Mutating a minibinder against a leucine-binding protein domain

The target is a leucine-binding protein domain-containing protein from Marinimicrobia bacterium.

Target sequence: MTDEEILIGNIQDLSGPIKELGLLIPAGSQMYFDYINEQGGVNGRKIRMITEDHGYNPQKSVTAAKKLIEKDQVFCLYNVIGTSPAEAIRPILEEKGSTVNCSRN

Starting binder sequence: DFKEAVEKGLEEHKELQENPDEEEAKEAEKKAEDEFDDLLDEFEKALEDDDLDDDEKREAALEIGASQAAMIIAYIIMQLINN

Here is the predicted structure of the unmutated complex.
């Protein structure tokens, strides 16, 4: 997080069997963040979101999570839809600490 | 519906930012998480039964995305109160 923005990561199916839904879920999230940003963001910081593709593939989900945490340095990462891709990244979230997971359970 | 869910979330987040309270922020985050879980469960059941047409799937996916974003905003507000 910077003084000007809060960077959020998410991982969705953008290329695999549920890509029709995987593309729309982050679109709905972005619409909500756009409304928040129009009102001045959270504590004066705008919300910015990066969406990565898992293709309903656990290994691609792991690769995407590592990129978001290590390269992009997102403030937090929320769970993907799809049990197998979501469970694949759980060890990474536990290793990197609680501040990296903004969506649990 | 989608518009109503968004408007409720925005109003709740606005009040919480104006009057920060750690316990209210935790409750808001849990409420948003429960609503998201319920919505997702209903959606997955409807897909399993093949009850939704393409337009209904699109509407549900957008609503799921907005609900998840509302949960994330509640989480962020809680983190900023603690910092």
């Amino acid at each position: 997080m910077t003084d000007e923005e809060i960077l959020i990561g998410n991982i969705q199916d953008l290329s695999g069997p549920i890509k029709e839904l995987g593309l729309l879920i982050p679109a709905g999230s972005q619409m909500y963040f756009d409304y928040i940003n129009e009102q001045g963001g959270v504590n004066g910081r705008k919300i910015r979101m990066i969406t990565e593709d898992h293709g309903y593939n656990p290994q691609k989900s792991v690769t995407a999570a590592k990129k978001l945490i290590e390269k992009d340095q997102v403030f937090c990462l929320y769970n993907v839809i799809g049990t197998s891709p979501a469970e694949a990244i759980r060890p990474i979230l536990e290793e990197k600490g609680s501040t990296v997971n903004c969506s649990r359970n | 519906d989608f518009k109503e869910a968004v408007e409720k979330g925005l109003e709740e987040h606005k009040e919480l930012q104006e009057n920060p309270d750690e316990e209210e922020a935790k409750e808001a985050e849990k409420k948003a998480e429960d609503e998201f879980d319920d919505l997702l469960d209903e959606f997955e059941k409807a897909l399993e039964d093949d009850d939704l047409d393409d337009d209904e799937k699109r509407e549900a996916a957008l609503e799921i995305g907005a609900s998840q974003a509302a949960m994330i905003i509640a989480y962020i507000i809680m983190q900023l109160i603690n910092n």

All structures and effects on binding here are computational predictions, and none has been measured.

1. Introduced into the starting binder, I76K is a predicted setback for binding. In helix 3, I76 sits against the target's I6, V42 and F75, while lysine contacts C102 instead. Binder D37 gains a salt bridge to target R104, but binder H13 and Q17 lose their contacts with target Y32 and V42, respectively. A charged side chain is probably a poor match for this hydrophobic patch. The starting binder remains the working design.

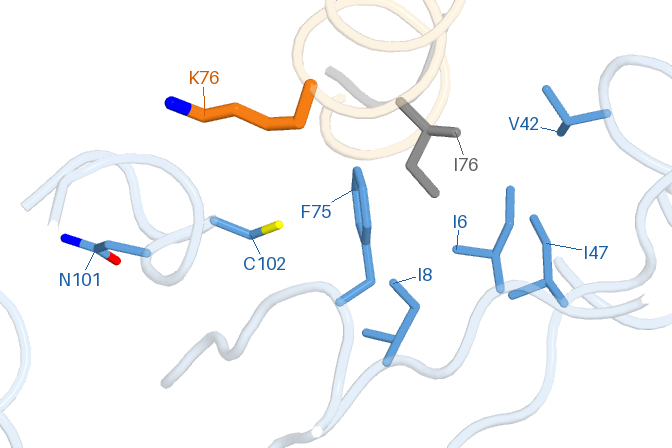
I76K beside target I6, V42, F75 and C102, with the old side chain in gray, the new one in orange and target residues in blue. Throughout, dashed lines are the polar contacts of just the one model drawn; the discussion ignores those that don't recur across predictions.

2. On this prediction, F2L would make binding no different. Phenylalanine and leucine both rest against target M31 from the beginning of helix 1. That suggests the contact needs no aromatic ring, and a smaller nonpolar group can serve. The working design keeps F2.

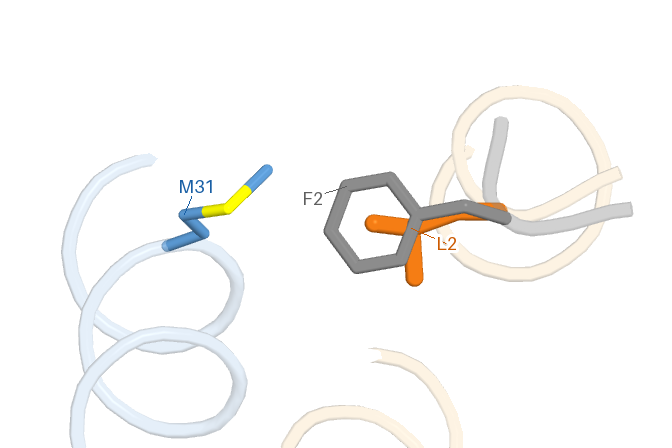
F2L next to target M31.

3. L62I is predicted to be neutral for binding. This helix 3 residue keeps its size and hydrophobicity, but its branch point moves closer to the backbone, and its contact shifts from target A27 to L24. One nonpolar contact seems to stand in for the other. L62 stays.

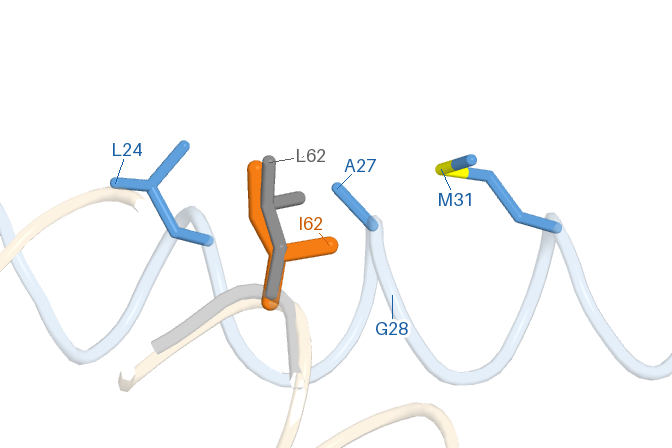
L62I with target L24, A27, G28 and M31.

4. G9F leaves the design a weaker binder in the model. In helix 1, the backbone of G9 hydrogen-bonds to target Y32. Phenylalanine lies against that tyrosine, but the hydrogen bond disappears. The added ring contact may be too little to pay for the lost polar interaction in this design, so the mutation is not carried forward.

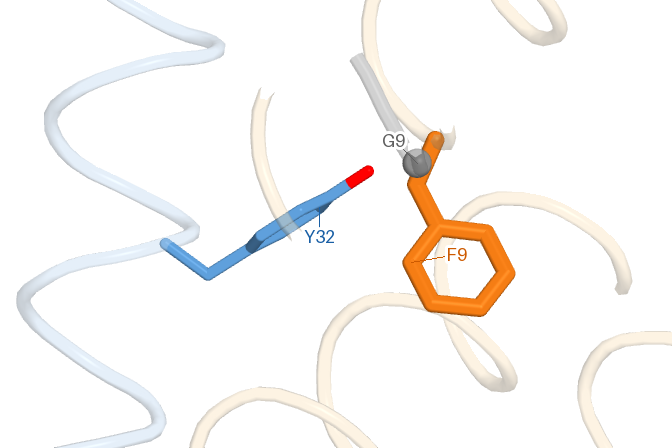
G9F beside target Y32.

5. Introduced into this binder, A69F is a large setback for predicted binding. A69 nestles against target S29, Y32 and F33 from the middle of helix 3. With phenylalanine there, the binder can no longer be placed reliably on the target, so there are no new contacts to interpret. The likely explanation is that a space suited to a methyl group cannot take a whole ring. A69 is retained.

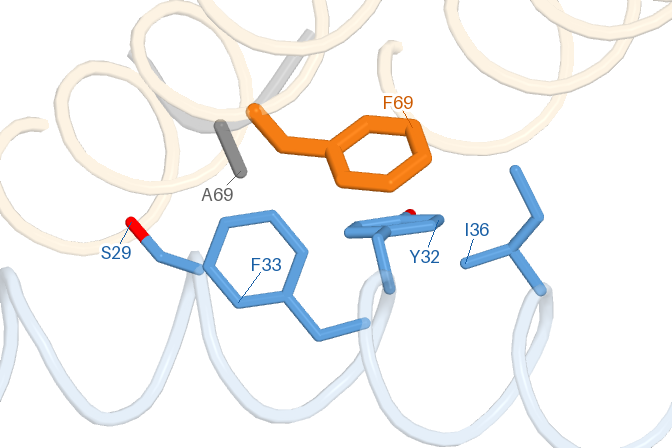
A69F with target S29, Y32, F33 and I36.

6. On this prediction, L80T would leave binding about the same. Near the end of helix 3, L80 touches target M1 and N43. Threonine gives up that packing and hydrogen-bonds to N43, while neighboring binder Q79 loses its contact with target F75. The new polar interaction may roughly offset those losses. The working design keeps L80.

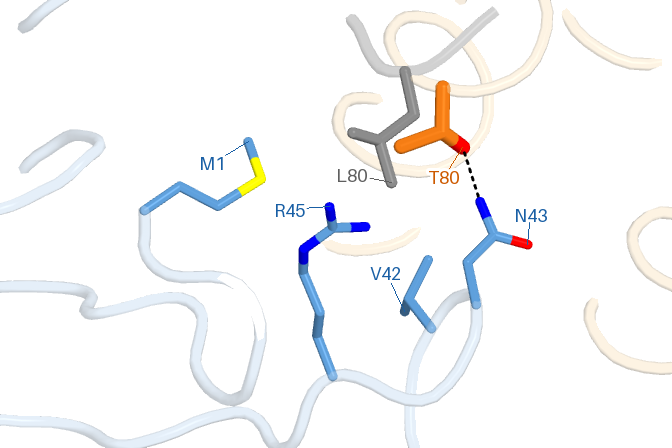
L80T among target M1, V42, N43 and R45.

7. Q17M is computed to be neutral for binding. From helix 1, Q17 leans on target V42 and hydrogen-bonds to the backbone of N43. Methionine, which has a similar reach, preserves the V42 contact without the hydrogen bond, and binder V6 also loses touch with target Y35. Reaching V42 appears to matter more than bonding to N43. Q17 stays.

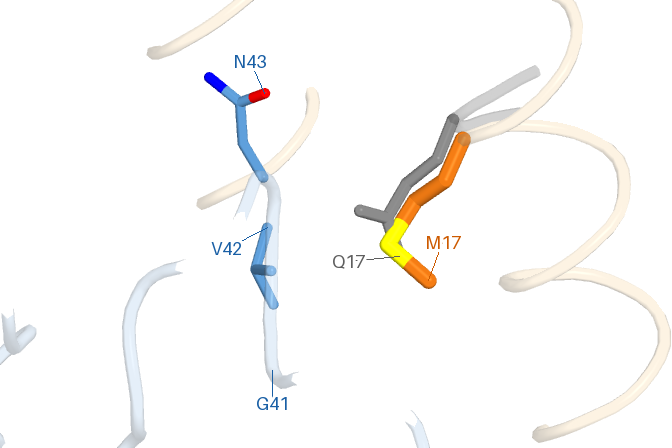
Q17M near target G41, V42 and N43.

8. H13E leaves the design an about equally good binder, as modelled. H13, in helix 1, both lies against target Y32 and hydrogen-bonds to it, whereas glutamate only grazes Y32 and I36. These histidine contacts look useful in the structure, yet they seem dispensable. The working design is unchanged.

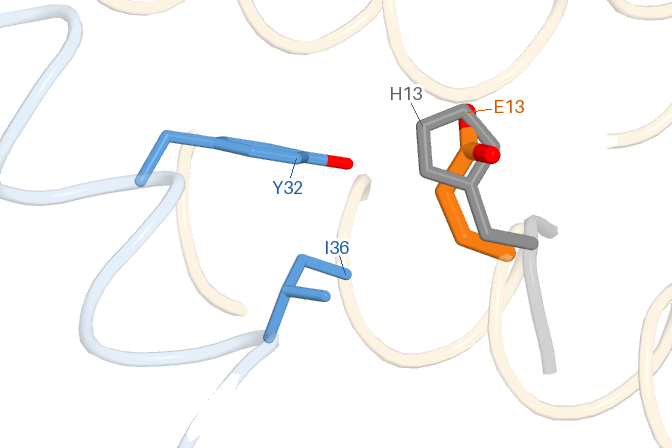
H13E with target Y32 and I36.

9. Introduced into this binder, M71D is expected to be a setback for binding. M71 extends from helix 3 to target S103. The shorter aspartate loses that contact and only brushes C102, and the hydrogen bond from binder G9 to target Y32 goes too. A short, charged group may be costly to desolvate here when it finds no partner. M71 is kept.

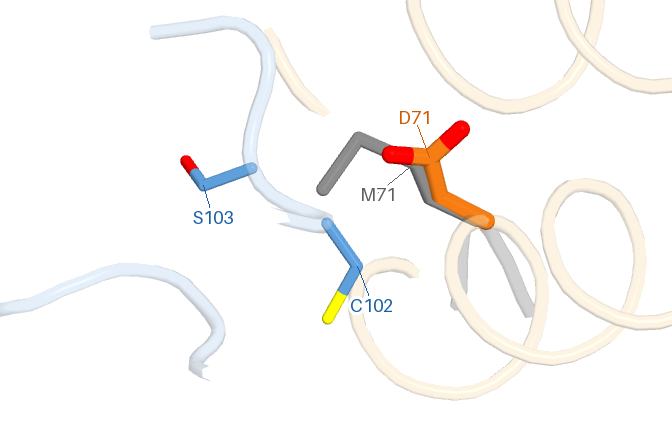
M71D near target C102 and S103.

10. On this prediction, F2V would make no real difference to binding. Valine still reaches target M31, as phenylalanine and leucine do. With all three performing alike, this helix 1 position appears relaxed about the size of its nonpolar side chain. F2 remains.

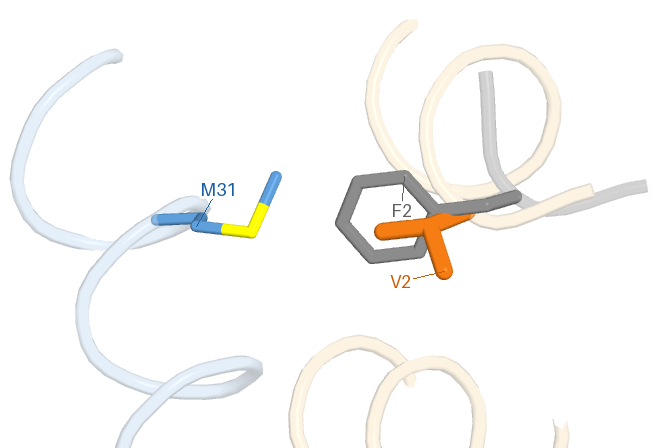
F2V next to target M31.

11. E33S is predicted to be favorable for binding. In helix 2, E33 makes only glancing contact with target R104 and N105. Serine hydrogen-bonds to R104, and that arginine also gains packing from binder F36 and a salt bridge from D37. Meanwhile, binder G9 loses its hydrogen bond to target Y32, and Y75 loses contact with target C76 and C102. Removing the glutamate may let this region settle differently, though the contacts do not single out a cause. E33S joins the working design.

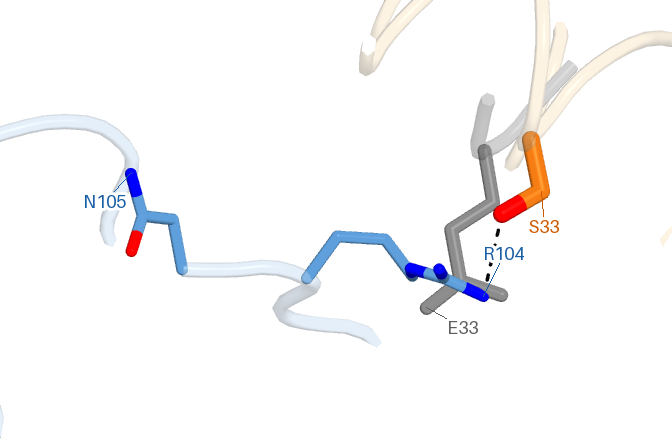
E33S with target R104 and N105.

12. M71L leaves the new working design just as good a binder in the prediction. M71 now rests against target R104, and leucine does the same. Binder Y75 gains a hydrogen bond to the backbone of target S98 and contact with C102, while binder S33 loses its bond to R104. Set beside M71D, this suggests that position 71 suits a nonpolar side chain with some reach. M71 stays.

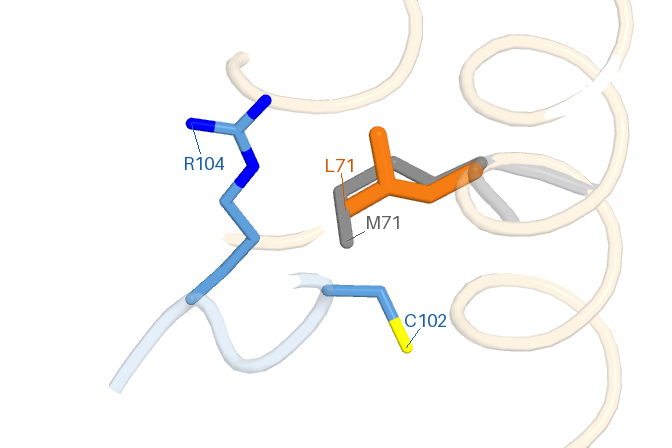
M71L beside target C102 and R104.

13. Introduced into the working design, S33R is a neutral change for predicted binding. Serine's hydrogen bond to target R104 disappears, arginine finds no lasting partner on the target, and binder F36 and M71 also lose contact with R104. So the gain in step 11 probably owes more to removing glutamate than to that particular hydrogen bond. The contacts do not explain why an acid would be unwelcome near an arginine. S33 is retained.

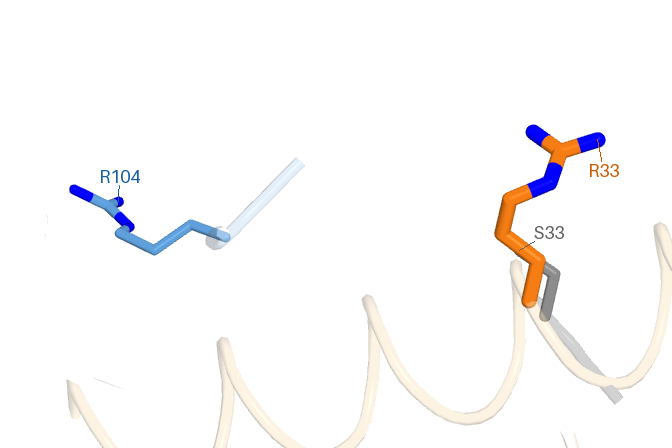
S33R near target R104.

14. On this prediction, K57Y would leave binding much as it is. K57, early in helix 3, hardly reaches target L21, while tyrosine lies across E20, L21 and L24. Binder I64 and Y75 also pick up contacts with target I25 and C102, respectively, and binder F36 loses R104. The broader contact brings no clear benefit, for reasons the structure does not reveal. The working design keeps K57.

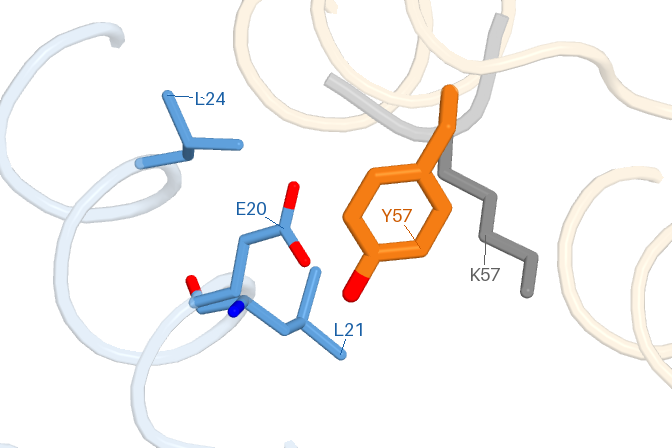
K57Y with target E20, L21 and L24.

15. G9Y is neutral for binding in the model. In the current design, G9 only skims target Y32. Tyrosine settles against it and restores the backbone hydrogen bond, and binder Y75 gains interactions with target S98 and C102. In exchange, binder V6 loses its Y32 contact, L10 its I36 contact and H13 its hydrogen bond to Y32. Position 9 can evidently hold a ring. The hydrogen bond may explain the contrast with G9F, although the two are tested in different backgrounds. G9 stays.

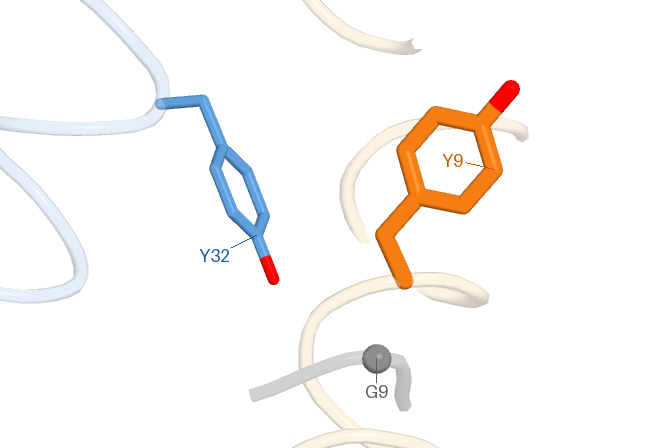
G9Y beside target Y32.

16. I77K leaves the design a weaker binder by prediction. Both isoleucine and lysine have only marginal contact with target V42 from this helix 3 position. The losses appear in helix 1, where binder V6 parts from target Y32 and Y35, and L10 from Y32. I77 may therefore help hold helix 1 in place, a job for which a charged side chain is poorly suited. I77 is kept.

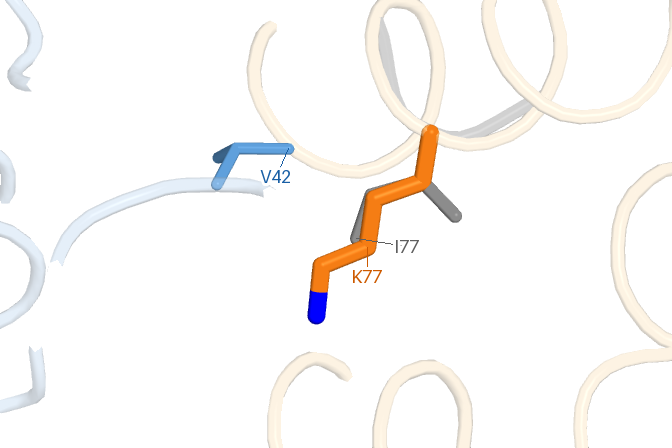
I77K near target V42.

17. Introduced into the working design, Q17V is a predicted setback for binding. Valine loses both glutamine's contact with target V42 and its hydrogen bond to the N43 backbone, and merely brushes G41. Binder H13 and L80 also lose packing against target Y32 and N43, respectively. Since methionine is tolerated without the hydrogen bond, valine is probably too short, and its branching near the backbone may also suit the helix less well. Q17 remains.

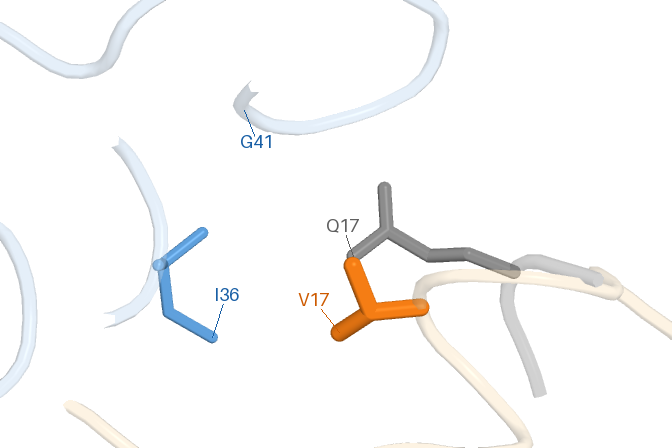
Q17V with target I36 and G41, with the old binder superimposed on the new pose.

18. On this prediction, Q79F would make binding stronger. Near the end of helix 3, Q79 scarcely meets target F75 in the working design, whereas phenylalanine fits against M1, F75 and T99. Binder E29 gains a salt bridge to target R104 and Y75 a hydrogen bond to the S98 backbone, while binder F36 and D37 lose their R104 interactions. The ring likely helps by covering a largely nonpolar patch that glutamine leaves open. Q79F is carried forward.

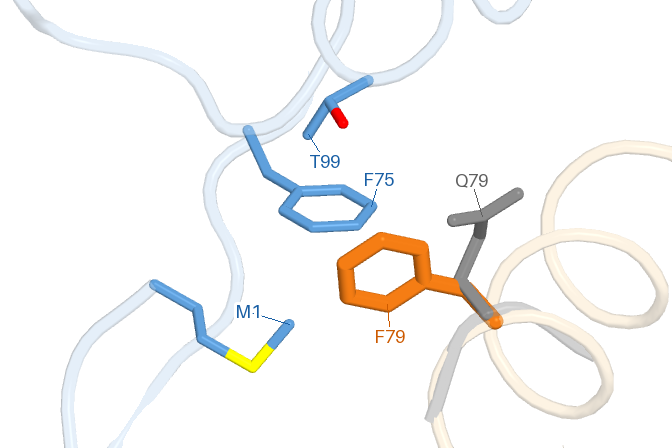
Q79F with target M1, F75 and T99.

The best design overall combines E33S and Q79F. It is predicted to bind far better than the starting binder, and its interface is modelled with confidence.

Final binder sequence: DFKEAVEKGLEEHKELQENPDEEEAKEAEKKASDEFDDLLDEFEKALEDDDLDDDEKREAALEIGASQAAMIIAYIIMFLINN

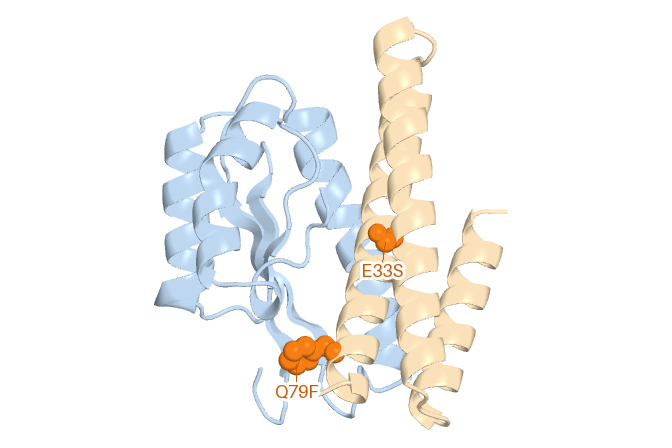
The final complex, with the target in pale blue, the binder in pale orange and the side chains that differ from the start as orange spheres.

For this target, the predictions favor a mostly hydrophobic face on binder helix 3. Position 69 should stay small against target S29, Y32 and F33. Position 76 suits a nonpolar side chain against target I6, V42 and F75, and position 79 benefits from phenylalanine against M1, F75 and T99. Methionine or leucine serves at 71, and isoleucine at 77 appears to support the interface indirectly. Binder I72 and I73 also lie against hydrophobic target residues, including I8, F33 and I47, and binder R58 pairs with target E20, though none of these three positions is tested by mutation.

Around that core, binder V6 and L10 cover target Y32 and Y35, and position 17 favors a side chain long enough to reach V42, such as glutamine or methionine. Near target R104, serine or arginine at binder position 33 is preferred to glutamate. Positions 2, 13, 57, 62 and 80 tolerate the substitutions tried, and position 9 accepts glycine or tyrosine.

The predictions argue most strongly against bulk at 69. They also disfavor lysine at 76 or 77, aspartate at 71, valine at 17 and, at least in the starting design, phenylalanine at 9.